# Changes to an antibody Fv against acylphosphatase

The target is acylphosphatase from a candidate division Zixibacteria bacterium: MSSVGAELKIEGFVQGVGYRYFCLNRARNLGLKGWVKNNPDSSVSVLAEGDRGAIESLIAELKAGPSSAVINNVTIKWLKISGQFSDFKVTF

Starting Fv: VH: QVQLQESGPGLVKPSETLSLTCTVSGGFDNDYVWSWIRQPPGKGLEWIGYILYSGKTNYNPSLKSRVTISVDTSKKQFSLKLSSVTAADTAVYYCARTDDGLFGGAFDIWGQGTMVTVSS VL: QSALTQPASVSGSPGQSITISCTGTSSDVRNFKYVSWYQQHPGKAPKFMIYDVSKRPSGVSNRFSGSKSGNTASLTISGLQAEDEADYYCSSLLSGRTIAFGGGTKLTVL

Folding the sequences together gives this model.
Amino acid sequence: MSSVGAELKIEGFVQGVGYRYFCLNRARNLGLKGWVKNNPDSSVSVLAEGDRGAIESLIAELKAGPSSAVINNVTIKWLKISGQFSDFKVTF
Amino acid sequence: QVQLQESGPGLVKPSETLSLTCTVSGGFDNDYVWSWIRQPPGKGLEWIGYILYSGKTNYNPSLKSRVTISVDTSKKQFSLKLSSVTAADTAVYYCARTDDGLFGGAFDIWGQGTMVTVSS
Amino acid sequence: QSALTQPASVSGSPGQSITISCTGTSSDVRNFKYVSWYQQHPGKAPKFMIYDVSKRPSGVSNRFSGSKSGNTASLTISGLQAEDEADYYCSSLLSGRTIAFGGGTKLTVL
């Protein structure tokens, strides 16, 4: 079992384009826990916990994003799993 | 409970600028997308454009050259200006909200609409 | 209309089921996403009925259901009632951050 955490910051035209909804669905399909939110600086933040391979799959999908998004940069910080999440949610 | 209310003149002369304001009661932040949509009498819905809390906009390409949408976050308002109007711009104008985090871009809240007639 | 095609009208009798189609015209199926449906009675604002193809918001009857196969989304209304007589619009988010509506379908309950 290779459960880990990752904190992501996604920059670009990523608010108002269904990006958080896209992330929510992909993360849930991959069995990941955590959250996604809009930031005041127009970026999106993600915290994902679970299998490392699943998180890597999520990151790859988030770099592409929904067709209306423009992704300029994805910052990744790998973390120890906290175990504090039971679901994946859109938050604020 | 969130409500949207359109306001503005119901009659606009040809070649002038149509100007409408939508006032939001309830949550007004960067989690939502704020749109203008119109419906000519007896016809279908046409999306005009949207604005984000940040002020970023996207417009229907067919109208882009004549449309300006703006936001006043302190008043919880967003506004539509449509320049150089003709009779073809006569329609009911709606403001609408999208929660693109939960509903993927669906318009979950609509104003009641306001009729704008373009006539001499 | 433009990128989304609906039949102009459909009809059914009380108690029956009817289906309204919404077909995307783009060859790129990624551009026909997050299909939503709205009901509009005469003189009223559209009402939010279905989002993301098949999901119902709180307060919408389970008589309304949605589905999608390929480039066609469908709204099905079961147990048809007189008050279902209205115009129905589909909507989708397209590439380039453009939002499109279908041309609308008038449902008549006979």

Binder residues carry H: for the heavy chain or L: for the light chain, numbered sequentially along each. Target residues have no prefix.

The site comprises the Q15 to G18 loop, the following helix through R26, the P66 to S68 loop, and N38, V90 and F92. In the starting design, H:D100 hydrogen-bonds to the backbone of G16, V17 and G18, and both it and H:D31 form salt bridges with R20. The light chain gathers around Y21 and reaches F13, V17 and S68. All structures and binding outcomes here are computed, not measured.

Each mutant is made from, and compared with, the best design so far, called the working design.

## H:N58R, H:G101S, L:D52V, L:S95R

L:D52 hydrogen-bonds to Y21 and rests against it. H:N58 grazes F13, H:G101 skims R20, Y21, L24 and V90, and L:S95 has no lasting contact.

The modelled interaction gets weaker. H:R58 meets F13 and H:S101 presses on R20 and V90, but valine drops the Y21 hydrogen bond. H:L102 also leaves V90, and L:R97 loses its bond to S68. These losses may outweigh the added packing.

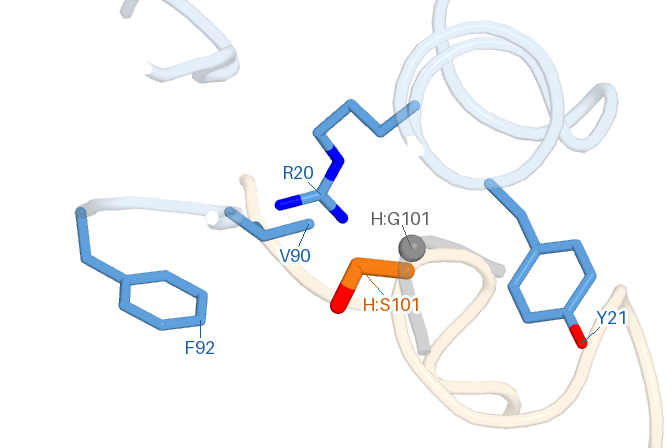
H:G101S with R20, Y21, V90 and F92, showing the old side chain in gray, the new in orange and target residues in blue. The close-ups each come from a single predicted structure, whose polar contacts are dashed; a bond that most other predictions lack is treated as absent in the text.

## H:L102G, L:L93W, L:L94E, L:S95K

H:L102 lies against V90. In CDR-L3, L:L93 brushes V17 and S68, L:L94 brushes S68, and L:S95 is free of the target.

Predicted affinity decreases. L:W93 covers G16 and V17, but the V90 packing and the L:R97 bond to S68 disappear, probably costing more than the new ring supplies.

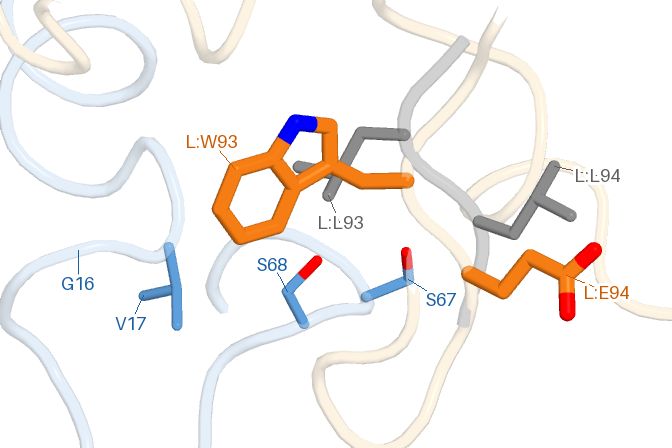
L:L93W and L:L94E beside G16, V17, S67 and S68.

## H:F103L, L:L93F, L:S95K, L:R97G

L:R97 stretches across F13, V17 and S68 and hydrogen-bonds to the S68 backbone. H:F103 only grazes Y21, L:L93 grazes V17 and S68, and L:S95 makes no steady contact.

This mutant is expected to be a stronger binder and becomes the working design. L:F93 covers G16, V17, G18 and S68, while L:G97 bonds to S68 backbone to backbone. CDR-H2 gains contacts too, including a hydrogen bond from H:Y50 to G16. The target's glycines leave backbone exposed, which plausibly suits a flat ring, although no single change can be credited.

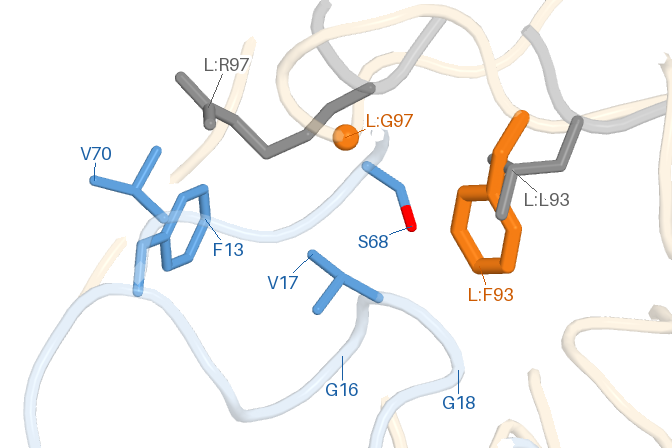
L:R97G and L:L93F with F13, G16 to G18, S68 and V70.

## H:D31V, H:N58K, H:D100Q, H:L102G

H:D100 holds the G16 to G18 backbone and pairs with R20. H:D31 has a backbone hydrogen bond to R20 and touches F92, H:N58 rests on F13, and H:L102 on V90.

Predicted affinity decreases sharply, and the Fv cannot be placed reliably. Removing both acids beside the positive R20 is a likely cause.

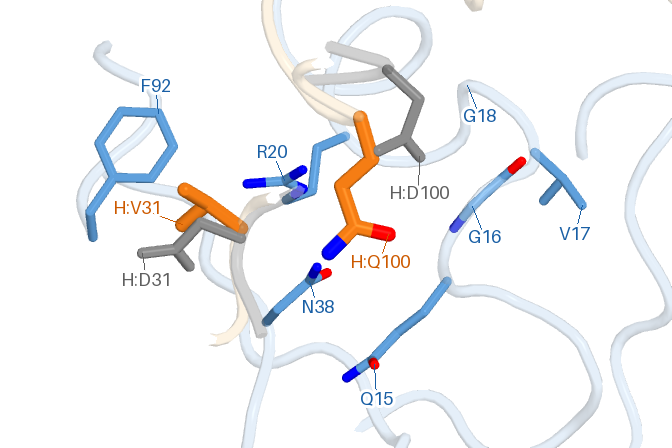
H:D100Q and H:D31V overlaid on the earlier pose, near Q15 to G18, R20 and F92.

## H:D31R, H:D100Q, H:G104T, L:L94R

The same aspartates beside R20 change, along with H:G104 and L:L94, which lightly touch Y21 and S68 respectively.

The set is predicted to weaken binding greatly, leaving no dependable structure. Glutamine cannot supply a salt bridge, and an arginine placed near R20 may repel it.

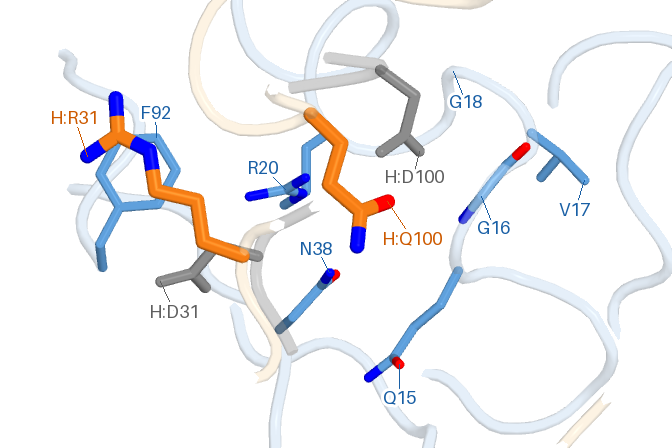
H:D100Q and H:D31R overlaid on the earlier pose, near Q15 to G18, R20 and F92.

## L:K33E

L:K33 in CDR-L1 has no steady partner, though in the starting design it sits near the similarly charged R26.

Predicted affinity increases, and the change is carried forward. L:E33 forms a salt bridge with R26. As the only change, it accounts for the gain, most likely by turning an unfavorable charge pairing into an attractive one.

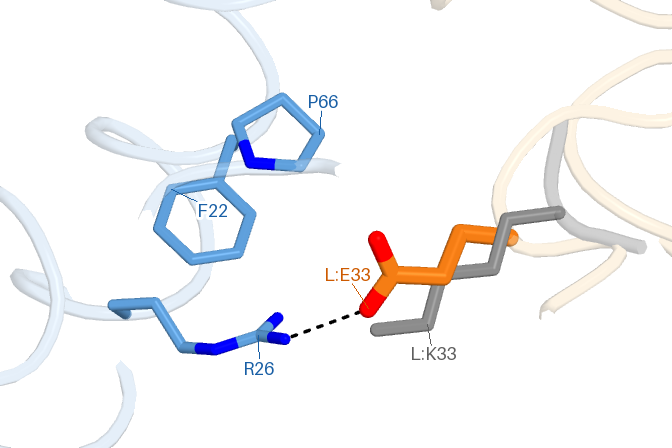
L:K33E with F22, R26 and P66.

## H:G101D, L:N31S, L:K95P, L:G97R

H:G101 and L:G97 make backbone-to-backbone hydrogen bonds with Y21 and S68 respectively. L:K95 brushes S67, and L:N31 has no stable contact.

The modelled interaction gets much weaker. H:D101 lies on R20 and V90, while H:D100 loses its salt bridge and H:L102 leaves V90. L:R97 regains its packing without the S68 bond, and L:F93 comes off G16. Side chains at these glycine positions seem to displace useful neighbors.

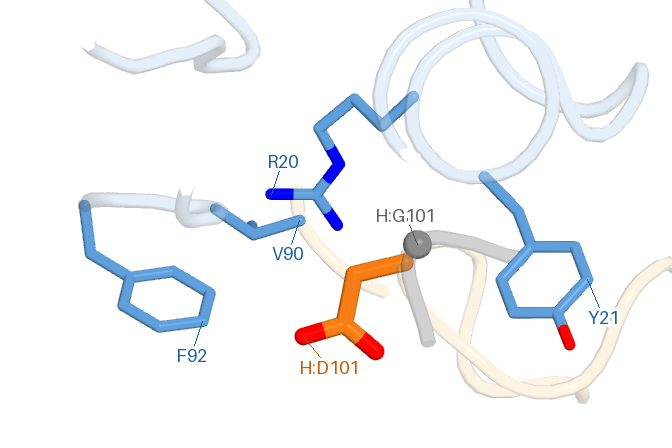
H:G101D among R20, Y21, V90 and F92.

## L:G97I

A branched side chain replaces the CDR-L3 glycine whose backbone bonds to that of S68.

This alone is predicted to weaken binding greatly. Isoleucine reaches F13 and V17, but the S68 bond goes, as does the bond from H:Y50 to G16. The loop probably needs glycine's small size or flexibility to sit close.

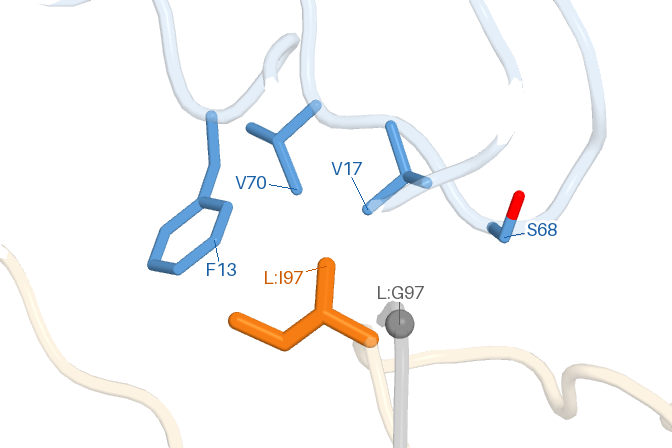
L:G97I with F13, V17, S68 and V70.

## H:N30G, H:Y50K, L:Y34F, L:D52P

H:N30 has a backbone hydrogen bond to N38, and H:Y50 rests on G16 and bonds to its backbone. L:Y34 and L:D52 both lie against Y21, the aspartate also hydrogen-bonding to it.

The modelled interaction gets stronger, making this the working design. L:F34 sits on G18 and P66, L:P52 bonds to Y21 through its backbone, and H:K50 keeps the G16 bond. L:E33 adds packing with F22, L:F93 with G18, and L:K55 bonds to N25. The heavy chain gives up some contacts, including that with N38. A closer light-chain fit may explain the gain, but the changes are not tested separately.

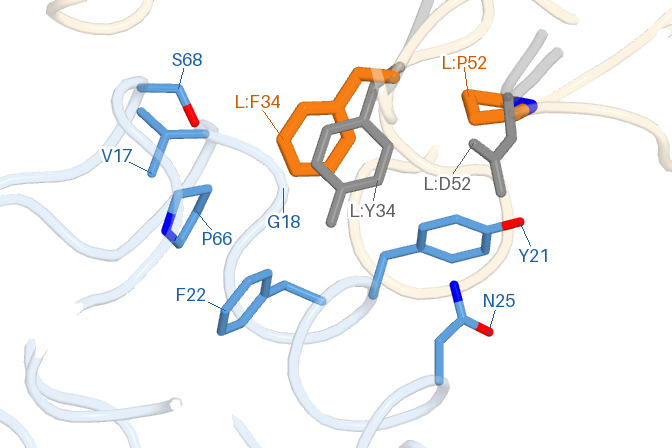
L:Y34F and L:D52P near G18, Y21, F22, N25 and P66.

## L:G97D

An acid replaces the glycine that pairs with the S68 backbone.

The mutant is expected to be a weaker binder. L:D97 touches V17, but both the S68 bond and the adjacent backbone bond from L:G96 to S67 are lost. Since polar and nonpolar replacements both lower predicted affinity, the trouble may be having a side chain here at all.

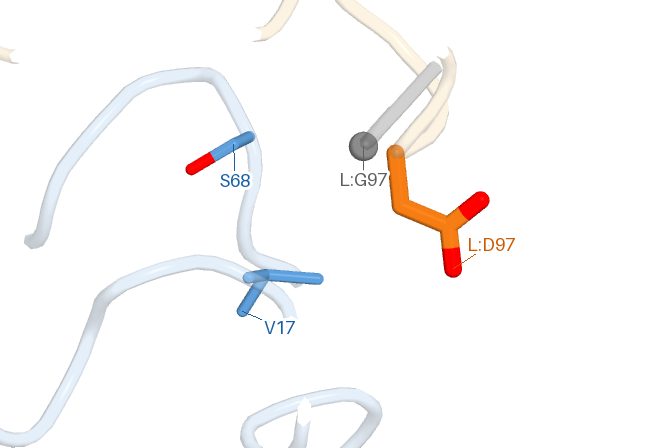
L:G97D beside V17 and S68.

## H:L52D, H:D100Q, H:L103Y, H:G104F

H:L52 covers Q15 and G16, and H:D100 engages the G16 to G18 backbone and R20. H:L103 and H:G104 only skim Y21.

Predicted affinity decreases steeply, with no trustworthy pose from which to read contacts. Loss of the H:D100 charge and added bulk in CDR-H3 could both contribute.

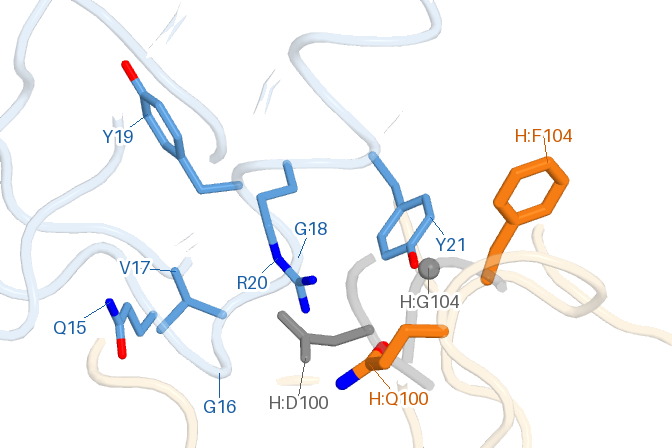
H:D100Q and H:G104F with Q15 through Y21.

## H:D31R, H:L52Y, H:L103V, L:Y51W

H:D31 forms a salt bridge with R20 and touches F92, while H:L52 lies on Q15 and G16. The framework residue L:Y51 rests against Y21, which H:L103 grazes.

A far weaker binder is expected. H:Y52 adds a bond to the Q15 backbone and L:W51 stays on Y21, but H:R31 keeps only F92. Hydrogen bonds to V17, N25 and S67 vanish elsewhere. The charge reversal beside R20 is a plausible contributor.

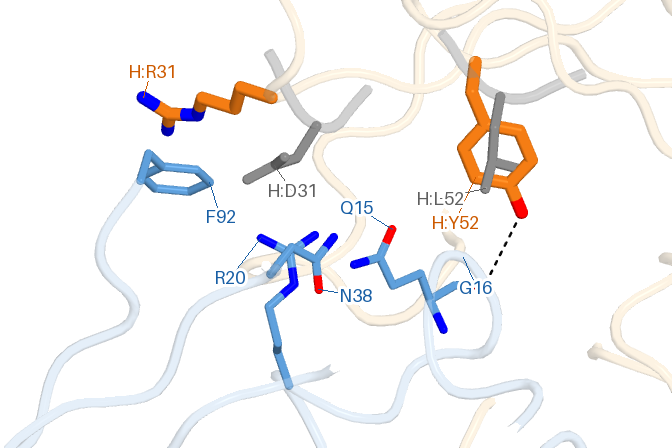
H:L52Y and H:D31R with Q15, G16, R20, N38 and F92.

## H:L52A, H:G101A, L:F34V, L:L94G

H:L52 covers Q15 and G16, and L:F34 covers G18 and P66. H:G101 lightly meets R20, Y21, L24 and V90, as L:L94 does S68.

These changes are predicted to weaken binding by a wide margin. The shorter H:A52 and L:V34 lose steady contact, H:A101 presses on R20 and V90, and bonds to V17 and S67 break. The mutant probably removes bulk where it helps and adds it where room is scarce.

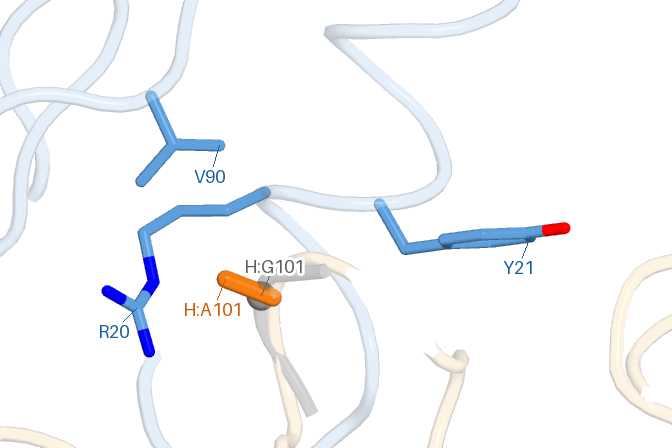
H:G101A next to R20, Y21 and V90.

## H:G104F

A large ring replaces a CDR-H3 glycine that just reaches Y21.

The modelled interaction gets far weaker. H:F104 lies against Y21 and L24, but H:D100 loses its V17 bond, H:L102 moves from V90 to F92, and L:E33 leaves F22. The ring appears to act as a wedge, gaining local contact at the expense of the wider fit.

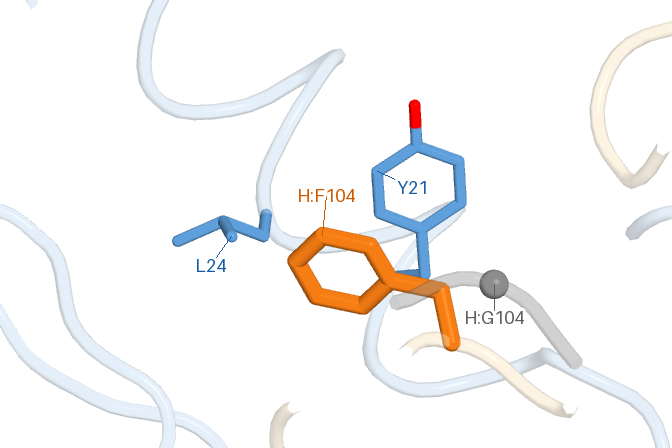
H:G104F with Y21 and L24.

## H:G104D, L:E33V, L:L94H, L:G96H

L:E33 pairs with R26 and rests on F22, and L:G96 bonds to the S67 backbone. H:G104 and L:L94 make glancing contact with Y21 and S68 respectively.

There is a large decrease in predicted affinity, and the binding geometry is uncertain. Valine cannot keep the R26 salt bridge, and replacing the glycines may crowd the interface.

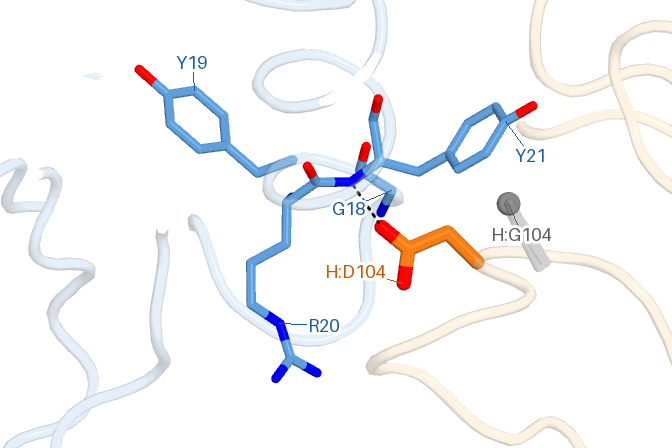
H:G104D beside G18, Y19, R20 and Y21.

## H:D31T, H:D100L, L:P52L, L:F93T

Both aspartates pair with R20, and H:D100 also bonds to the G16 to G18 backbone. L:F93 covers that loop and S68, while the L:P52 backbone bonds to Y21.

This mutant is expected to be a much weaker binder, and no reliable complex emerges. Leucine's side chain offers neither charge nor hydrogen bonds, and losing the other acid and the L:F93 ring probably compounds the damage.

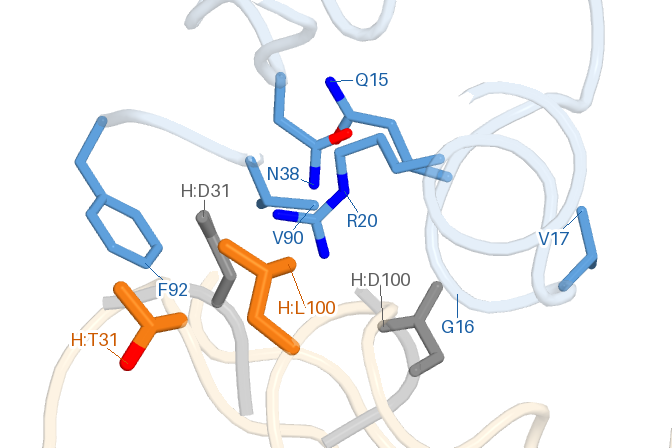
H:D100L and H:D31T overlaid on the earlier pose, near Q15 to V17, R20 and F92.

## The final design

The best design overall: VH: QVQLQESGPGLVKPSETLSLTCTVSGGFDGDYVWSWIRQPPGKGLEWIGKILYSGKTNYNPSLKSRVTISVDTSKKQFSLKLSSVTAADTAVYYCARTDDGLLGGAFDIWGQGTMVTVSS VL: QSALTQPASVSGSPGQSITISCTGTSSDVRNFEFVSWYQQHPGKAPKFMIYPVSKRPSGVSNRFSGSKSGNTASLTISGLQAEDEADYYCSSFLKGGTIAFGGGTKLTVL

It carries H:N30G, H:Y50K, H:F103L, L:K33E, L:Y34F, L:D52P, L:L93F, L:S95K and L:R97G. Its predicted affinity is far higher than that of the starting design, and its interface is modelled with confidence.

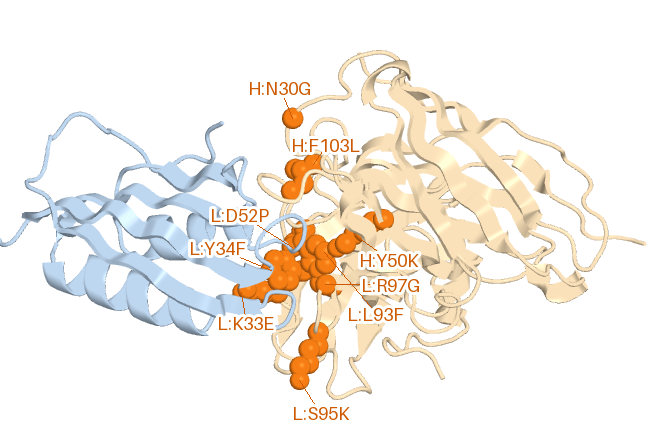
The final complex, with the target in pale blue, the binder in pale orange and side chains that differ from the start as orange spheres.

## What this target wants from a binder

The predictions favor acids facing the target's arginines: H:D31 and H:D100 at R20, and L:E33 at R26. H:D100 also holds the G16 to G18 backbone. Every mutant lacking it loses a reliable pose, although it is never changed alone.

Around these charges, the favored design has aromatic rings at L:F34 and L:F93 over the glycine-rich loop, and leucines at H:L52 and H:L102 against Q15 and V90. H:K50 bonds to G16, while L:Y51, L:P52 and L:K55 surround Y21. Support for these choices comes from contacts and grouped changes.

The predictions also favor glycine at L:G97 and H:G104, where single changes show the cost of a side chain, and less directly at H:G101 and L:G96. They argue against positive charge beside R20 or R26, and against extra packing that sacrifices backbone hydrogen bonds to the G16 to G18 loop, S67 or S68.